# Shaping a nanobody against a putative polyketide cyclase

The target is a putative polyketide cyclase from Streptomyces, possibly a single domain of the full protein. The site is a largely helical patch where alanines lie among charged side chains.

Target sequence: MYQNLIVARMDPAEADSVAKIFAESDASDLPHRIGVSRRTLWRFHDLYFHLVEGEEDITPNLYRARSHPLYEDIHVKLARHIRPYDPAWSEPKDAMASPFYTWENRR

Starting nanobody: QVQLVESGGALVQPGGSLRLSCAASGFTSGGYVMRWYRQAPGKEREWVAGMSGAFGAKSYEDSVKGRFTISRDDARNTVYLQMNSLKPEDTAVYYCNVYTDGNYWGQGTQVTVSS

Numbering is sequential along each chain and follows no antibody scheme. All structures and binding changes here come from a computer model's judgment of predicted interfaces, and none is measured.

At the start, the nanobody's CDR2 loop lies along target Ala19 to Ser28, CDR1 meets Asp26 to His32, and CDR3 reaches Ser37. From the nanobody framework, Tyr37 hydrogen-bonds to target Asp29, and Trp47 rests on target Ser28, Asp29 and Leu70. Each round mutates the parent, the best design so far.

## Round 1: Ser52Tyr + Phe55Tyr + Ala57Val + Ser59Asp

All four mutations fall in CDR2. Ser52 grazes target Ala23 and Ala27, Phe55 covers Ala19, Lys20 and Ala23, Ala57 rests on Ala23, and Ser59 lies against Ala27 and Ser28. The variant ranks far worse, and the model cannot place it reliably. Crowding or the added negative charge could be responsible, but no mutation can be singled out.

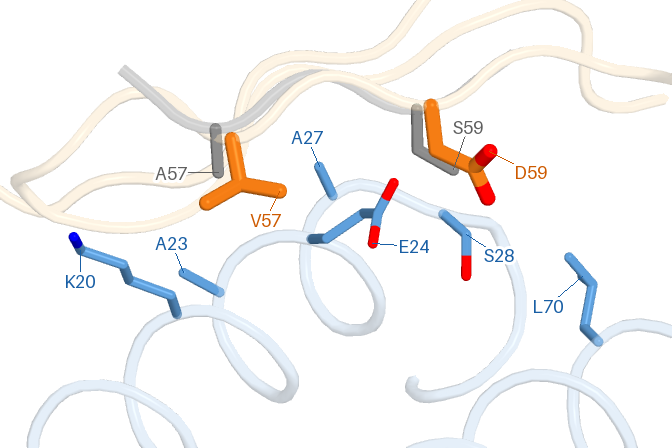
Ser59Asp and Ala57Val on the parent's pose, with old side chains gray, new ones orange and target residues, including Ala23, Ala27 and Ser28, blue. The close-ups each come from a single predicted structure, whose polar contacts are dashed; some don't hold up in repeat predictions, and the text doesn't count them.

## Round 2: Arg35Asn + Ser59Thr

Arg35 in CDR1 hydrogen-bonds to target His32 and to the backbone of Asp26 and Ser28, while Ser59 meets Ala27 and Ser28. Predicted binding falls sharply, leaving no trustworthy pose. Asparagine is probably too short to reproduce arginine's network, though the threonine may also contribute.

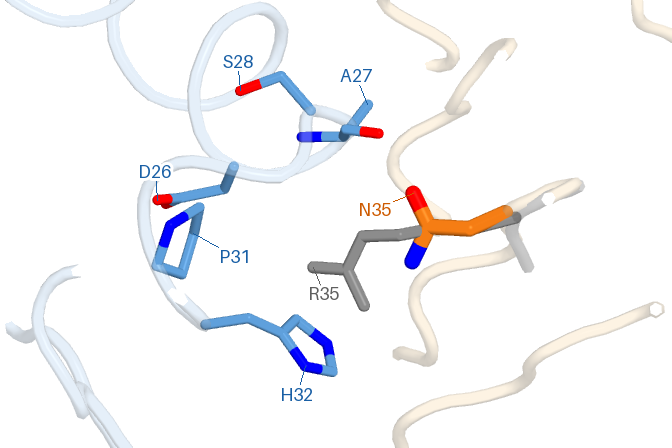
Arg35Asn on the parent's pose, near target Asp26, Ser28 and His32.

## Round 3: Val33Tyr + Arg35Leu + Ala57Leu + Ser59Asp

Val33 in CDR1 sits against target Ala27. The others replaced are the hydrogen-bonding Arg35, Ala57 on target Ala23, and Ser59 on target Ala27 and Ser28. This combination ranks far worse and has no dependable placement. Leucine cannot make arginine's hydrogen bonds, one plausible cause among several.

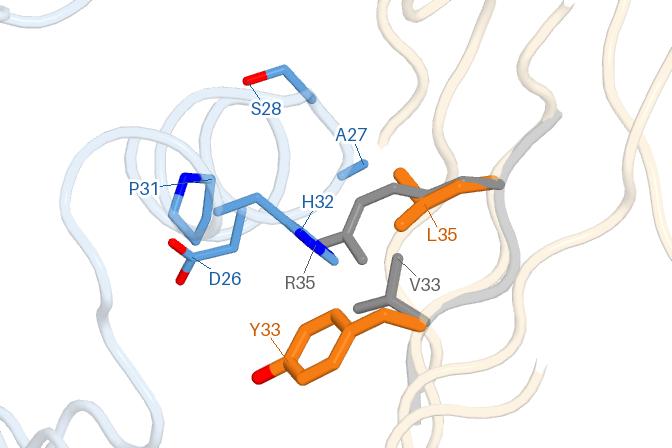
Val33Tyr and Arg35Leu on the parent's pose, beside target Ala27 and His32.

## Round 4: Met51Val + Phe55Thr + Lys58Tyr + Asn97Tyr

Met51 and Lys58 in CDR2 and Asn97 in CDR3 only brush target Ala27, Glu24 and His32, respectively. Phe55 lies across target Ala19, Lys20 and Ala23. The set is predicted to diminish binding greatly, and its pose is uncertain. Threonine offers much less surface than an aromatic ring, which may be part of the cost.

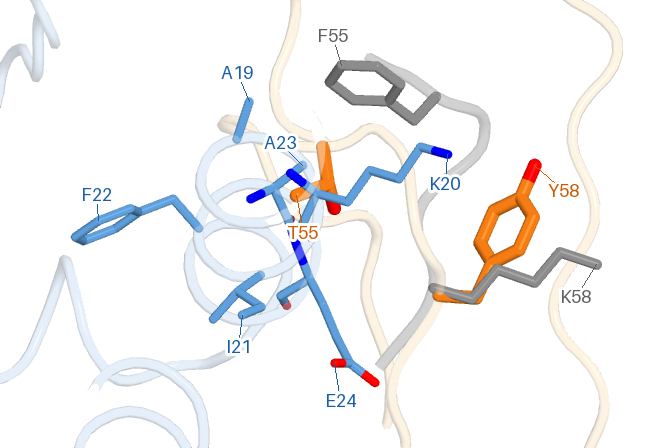
Phe55Thr and Lys58Tyr on the parent's pose, along target Ala19 to Glu24.

## Round 5: Tyr99Lys + Asn103Asp

In CDR3, Tyr99 rests against target Ser37 and hydrogen-bonds to it, while Asn103 skims His32. The pair ranks far below the parent, with no convincing complex. Both mutations introduce charge near the target histidine, and their effects cannot be separated.

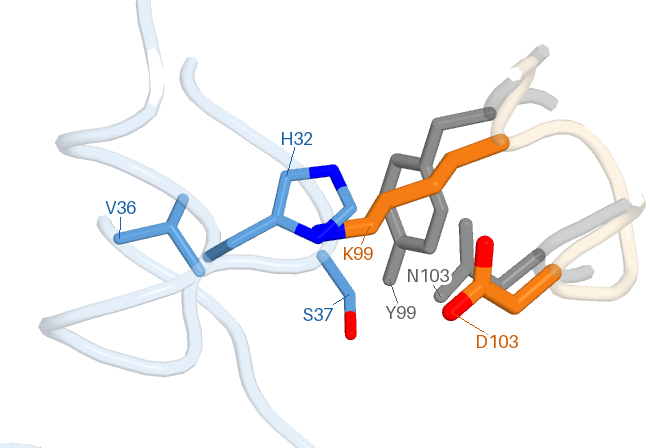
Tyr99Lys and Asn103Asp on the parent's pose, with target His32, Val36 and Ser37.

## Round 6: Ser52Asp

Ser52, lightly touching target Ala23 and Ala27, is changed alone. The result ranks far worse and cannot be positioned with confidence. A carboxylate here would probably shed water against two methyl groups, close to the like charge of target Asp26.

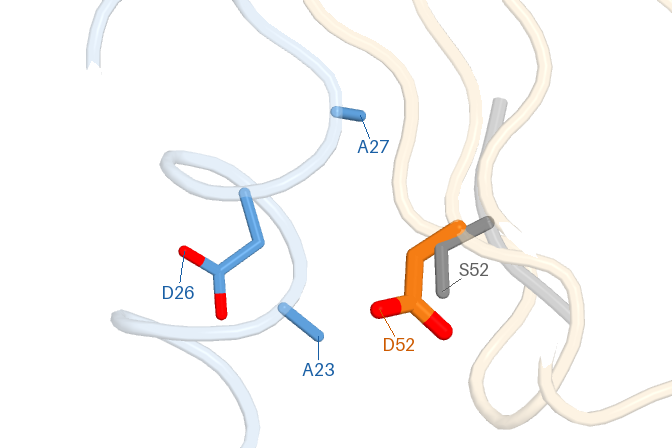
Ser52Asp on the parent's pose, facing target Ala23, Asp26 and Ala27.

## Round 7: Ser59Gly + Asn103Ser

Both side chains shrink: Ser59 from its place against target Ala27 and Ser28, and Asn103 from the edge of His32. Modelled binding drops steeply, and no reliable pose emerges. Glycine removes a contact and may loosen CDR2, although this pair does not isolate that effect.

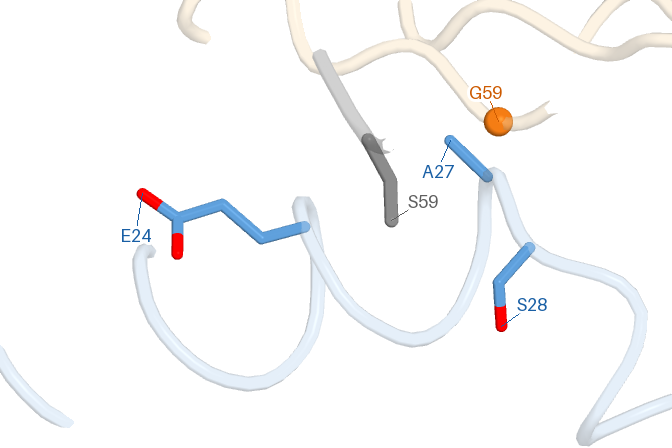
Ser59Gly beside target Glu24, Ala27 and Ser28.

## Round 8: Gly50Pro

Gly50 in CDR2 makes only glancing contact with target Ala27. With proline there, the design ranks far worse and its placement is unresolved. Proline adds bulk and restricts the backbone, and either could disturb a close approach to the alanine.

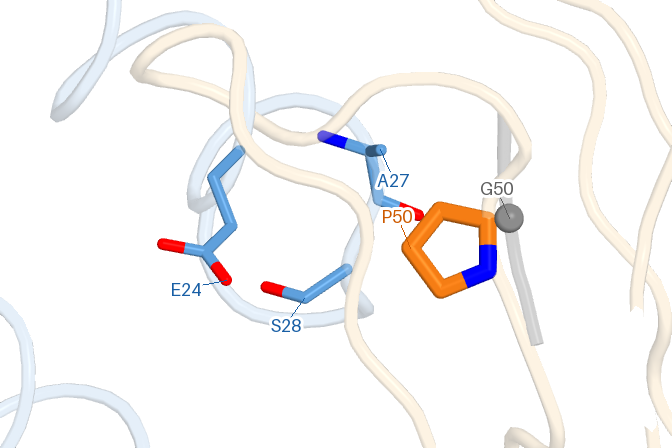
Gly50Pro on the parent's pose, near target Glu24, Ala27 and Ser28.

## Round 9: Tyr99Asp

This mutation replaces the CDR3 ring that contacts and hydrogen-bonds to target Ser37. It is predicted to boost binding, and the variant becomes the parent.

Asp99 gives up Ser37 and instead lies against target His32 and hydrogen-bonds to it. The nanobody's Tyr37 gains a hydrogen bond to the same histidine. A short carboxylate is a good partner for an imidazole NH, so concentrating polar contacts on His32 probably outweighs the lost ring. The lysine of round 5 could not have accepted such a bond.

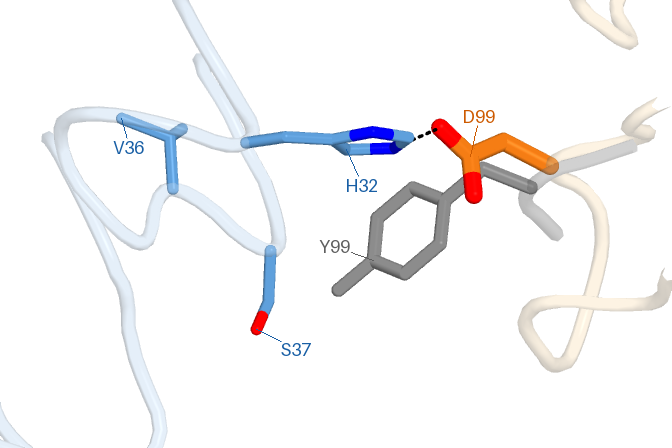
Tyr99Asp with target His32, Val36 and Ser37.

## Round 10: Ser52Leu + Asn97Phe

Two lightly engaged polar residues become hydrophobic: Ser52 near target Ala23 and Ala27, and Asn97 near His32. The variant ranks far worse than the new parent, without a credible pose. Slight contact need not mean spare room, and either replacement may crowd its neighbors.

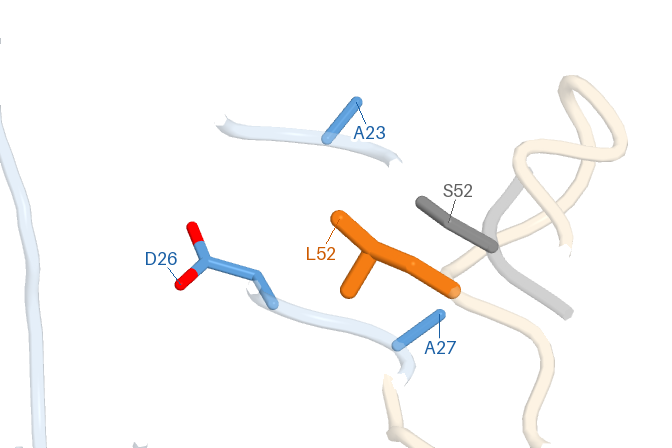
Ser52Leu near target Ala23, Asp26 and Ala27.

## Round 11: Arg35Gln + Met51Val + Ala54Thr + Asn103Leu

Arg35 now packs against target His32 as well as making its hydrogen bonds. Met51, Ala54 and Asn103 just reach target Ala27, Ala23 and His32, respectively. A large loss of binding is predicted, and the model finds no secure arrangement. Even polar glutamine lacks arginine's reach and charge. Every variant without Arg35 has fared badly, though always with other mutations present.

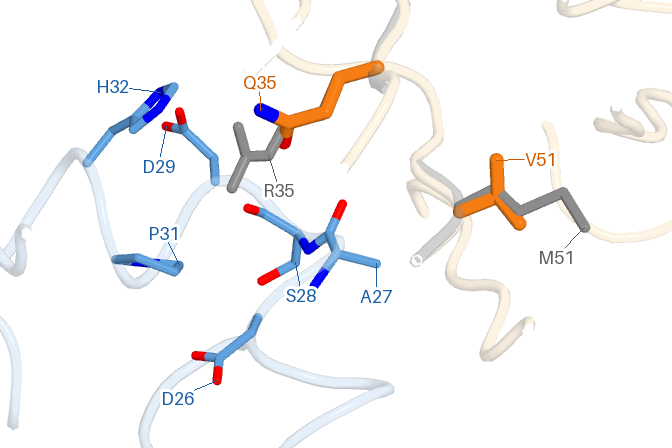
Arg35Gln and Met51Val on the parent's pose, beside target Asp26 to Asp29 and His32.

## Round 12: Ser52Pro

Ser52 again changes alone, at the margin of target Ala23 and Ala27. Proline ranks far worse and leaves the pose in doubt. It removes both the hydroxyl and the backbone NH, and may distort CDR2.

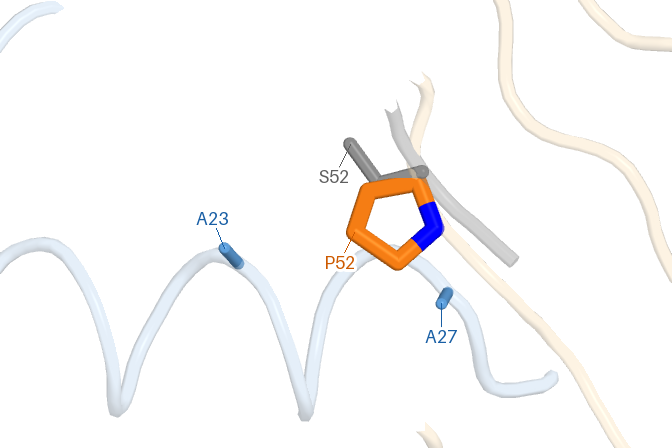
Ser52Pro with target Ala23 and Ala27.

## Round 13: Ser52Asn + Phe55Tyr + Ala57Ser + Asn103Ser

In the parent, Ser52 grazes target Ala23 and Ala27, Phe55 covers Ala19, Lys20 and Ala23, Ala57 meets Ala23 and Glu24, and Asn103 brushes His32. Together the mutations rank better, and all four are carried forward.

Asn52 settles against target Ala23 and hydrogen-bonds to its backbone. Its neutral amide can donate a hydrogen bond, as the aspartate, leucine and proline side chains cannot, and it is much smaller than tyrosine. Tyr55 keeps the ring's packing and adds a hydrogen bond to target Asp16. Ser57 and Ser103 keep their predecessors' contacts.

The two new bonds plausibly explain the gain, but neither is tested alone. Phe55Tyr and Asn103Ser also appeared in rounds 1 and 7, so a poor combination does not condemn every member.

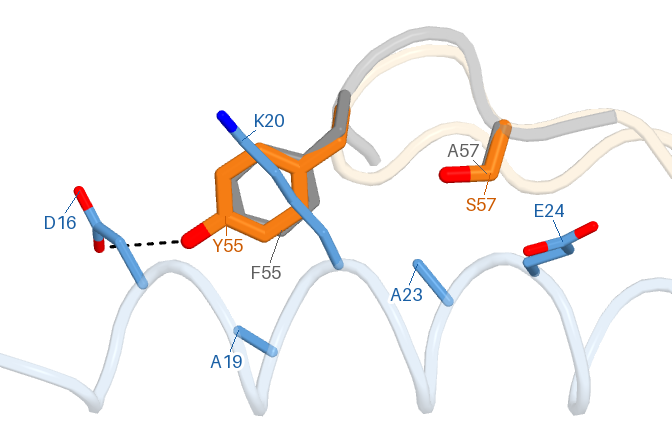
Phe55Tyr and Ala57Ser along target Asp16, Ala19, Lys20, Ala23 and Glu24.

## Round 14: Gly50Leu + Ser57Ile

Gly50 lies at the edge of target Ala27, and Ser57 rests on Ala23 and Glu24. Enlarging both is predicted to diminish binding severely, and no firm pose remains. As in round 8, position 50 may lack room for a side chain, though isoleucine could also be too large.

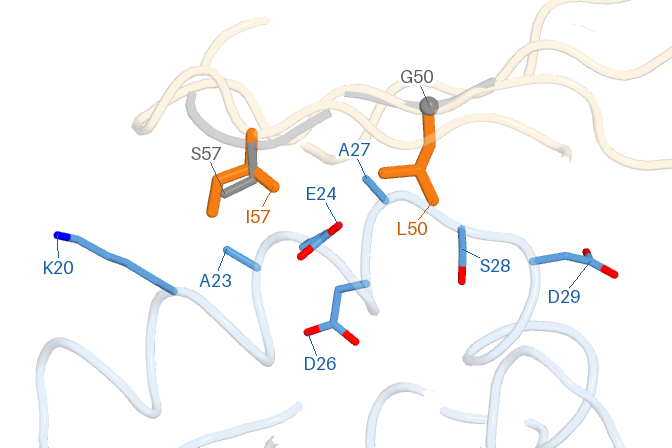
Ser57Ile and Gly50Leu on the parent's pose, facing target Ala23, Glu24 and Ala27.

## Round 15: Gly50Asn + Asn52Asp + Tyr55Pro + Lys58Ile

Gly50 and Lys58 skim target Ala27 and Glu24. Asn52 bonds to the backbone of target Ala23, and Tyr55 bonds to Asp16 while covering Ala19, Lys20 and Ala23. The variant ranks far worse, with no believable placement. It loses two hydrogen-bond donors, the ring and the glycine at once, so several causes are likely.

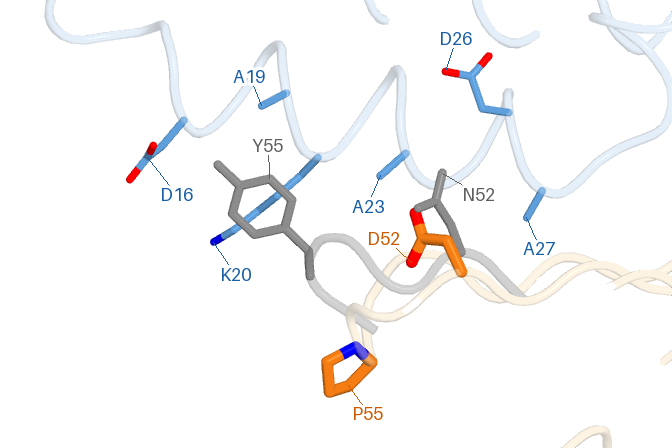
Tyr55Pro and Asn52Asp on the parent's pose, near target Asp16, Lys20 and Ala23.

## Round 16: Ser57Val + Asp101Glu

Ser57 contacts target Ala23 and Glu24, whereas Asp101 in CDR3 has no lasting partner on the target. This pair ranks better and is kept.

Val57 retains both contacts and extends to target Lys20, while Glu101 still makes no steady contact. Elsewhere, Arg35 gains packing and a backbone hydrogen bond at target Ala27, and Ser59 loses its contact there. Valine's methyl groups suit the alanine and the carbon stems of lysine and glutamate. That makes it the likelier contributor, although it is not isolated and round 1 shows that it guarantees nothing.

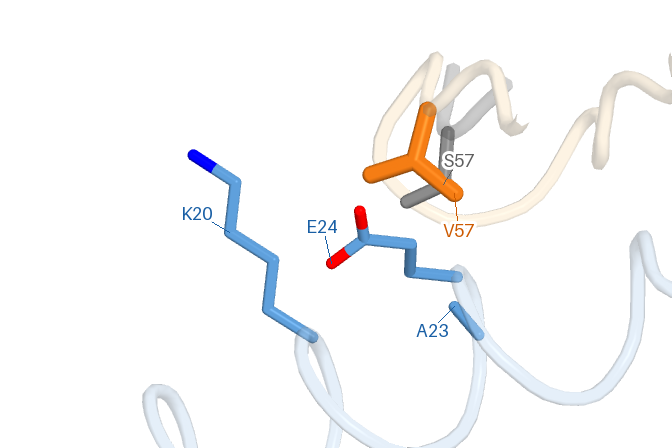
Ser57Val against target Lys20, Ala23 and Glu24.

## The resulting design

The round 16 variant is the best overall, ranking far better than the start and with a confidently predicted interface. Its net mutations are Ser52Asn + Phe55Tyr + Ala57Val + Tyr99Asp + Asp101Glu + Asn103Ser.

Final nanobody: QVQLVESGGALVQPGGSLRLSCAASGFTSGGYVMRWYRQAPGKEREWVAGMNGAYGVKSYEDSVKGRFTISRDDARNTVYLQMNSLKPEDTAVYYCNVDTEGSYWGQGTQVTVSS

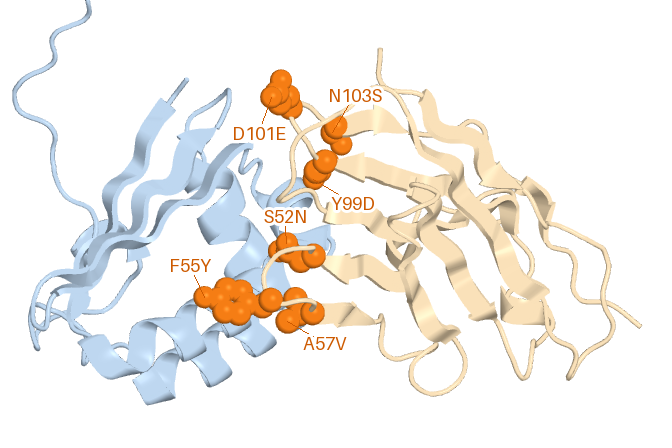
The final complex, with the target pale blue, the nanobody pale orange and side chains differing from the start as orange spheres.

## What this target wants from a binder

Around target Asp26 to His32, the predictions favor a polar network. The nanobody's long, cationic Arg35 bonds to the backbone of target residues 26 to 28 and to His32. A short acid at nanobody position 99 also engages that histidine, and Tyr37 bridges it to target Asp29. Beside them, the nanobody's Val33 covers target Ala27, while Trp47 bonds to that residue's backbone and rests on Ser28, Asp29 and Leu70.

Along target Asp16 to Glu24, they favor close packing with well-placed donors from CDR2: a small neutral amide at 52, a hydroxyl-bearing aromatic ring at 55 and a compact hydrophobic side chain at 57.

The predictions argue most directly against aspartate or proline at nanobody position 52 and proline at 50. Evidence from combined mutations also discourages replacing Arg35, Gly50 or Ser59, removing the ring at 55, or adding bulk where contact looks slight.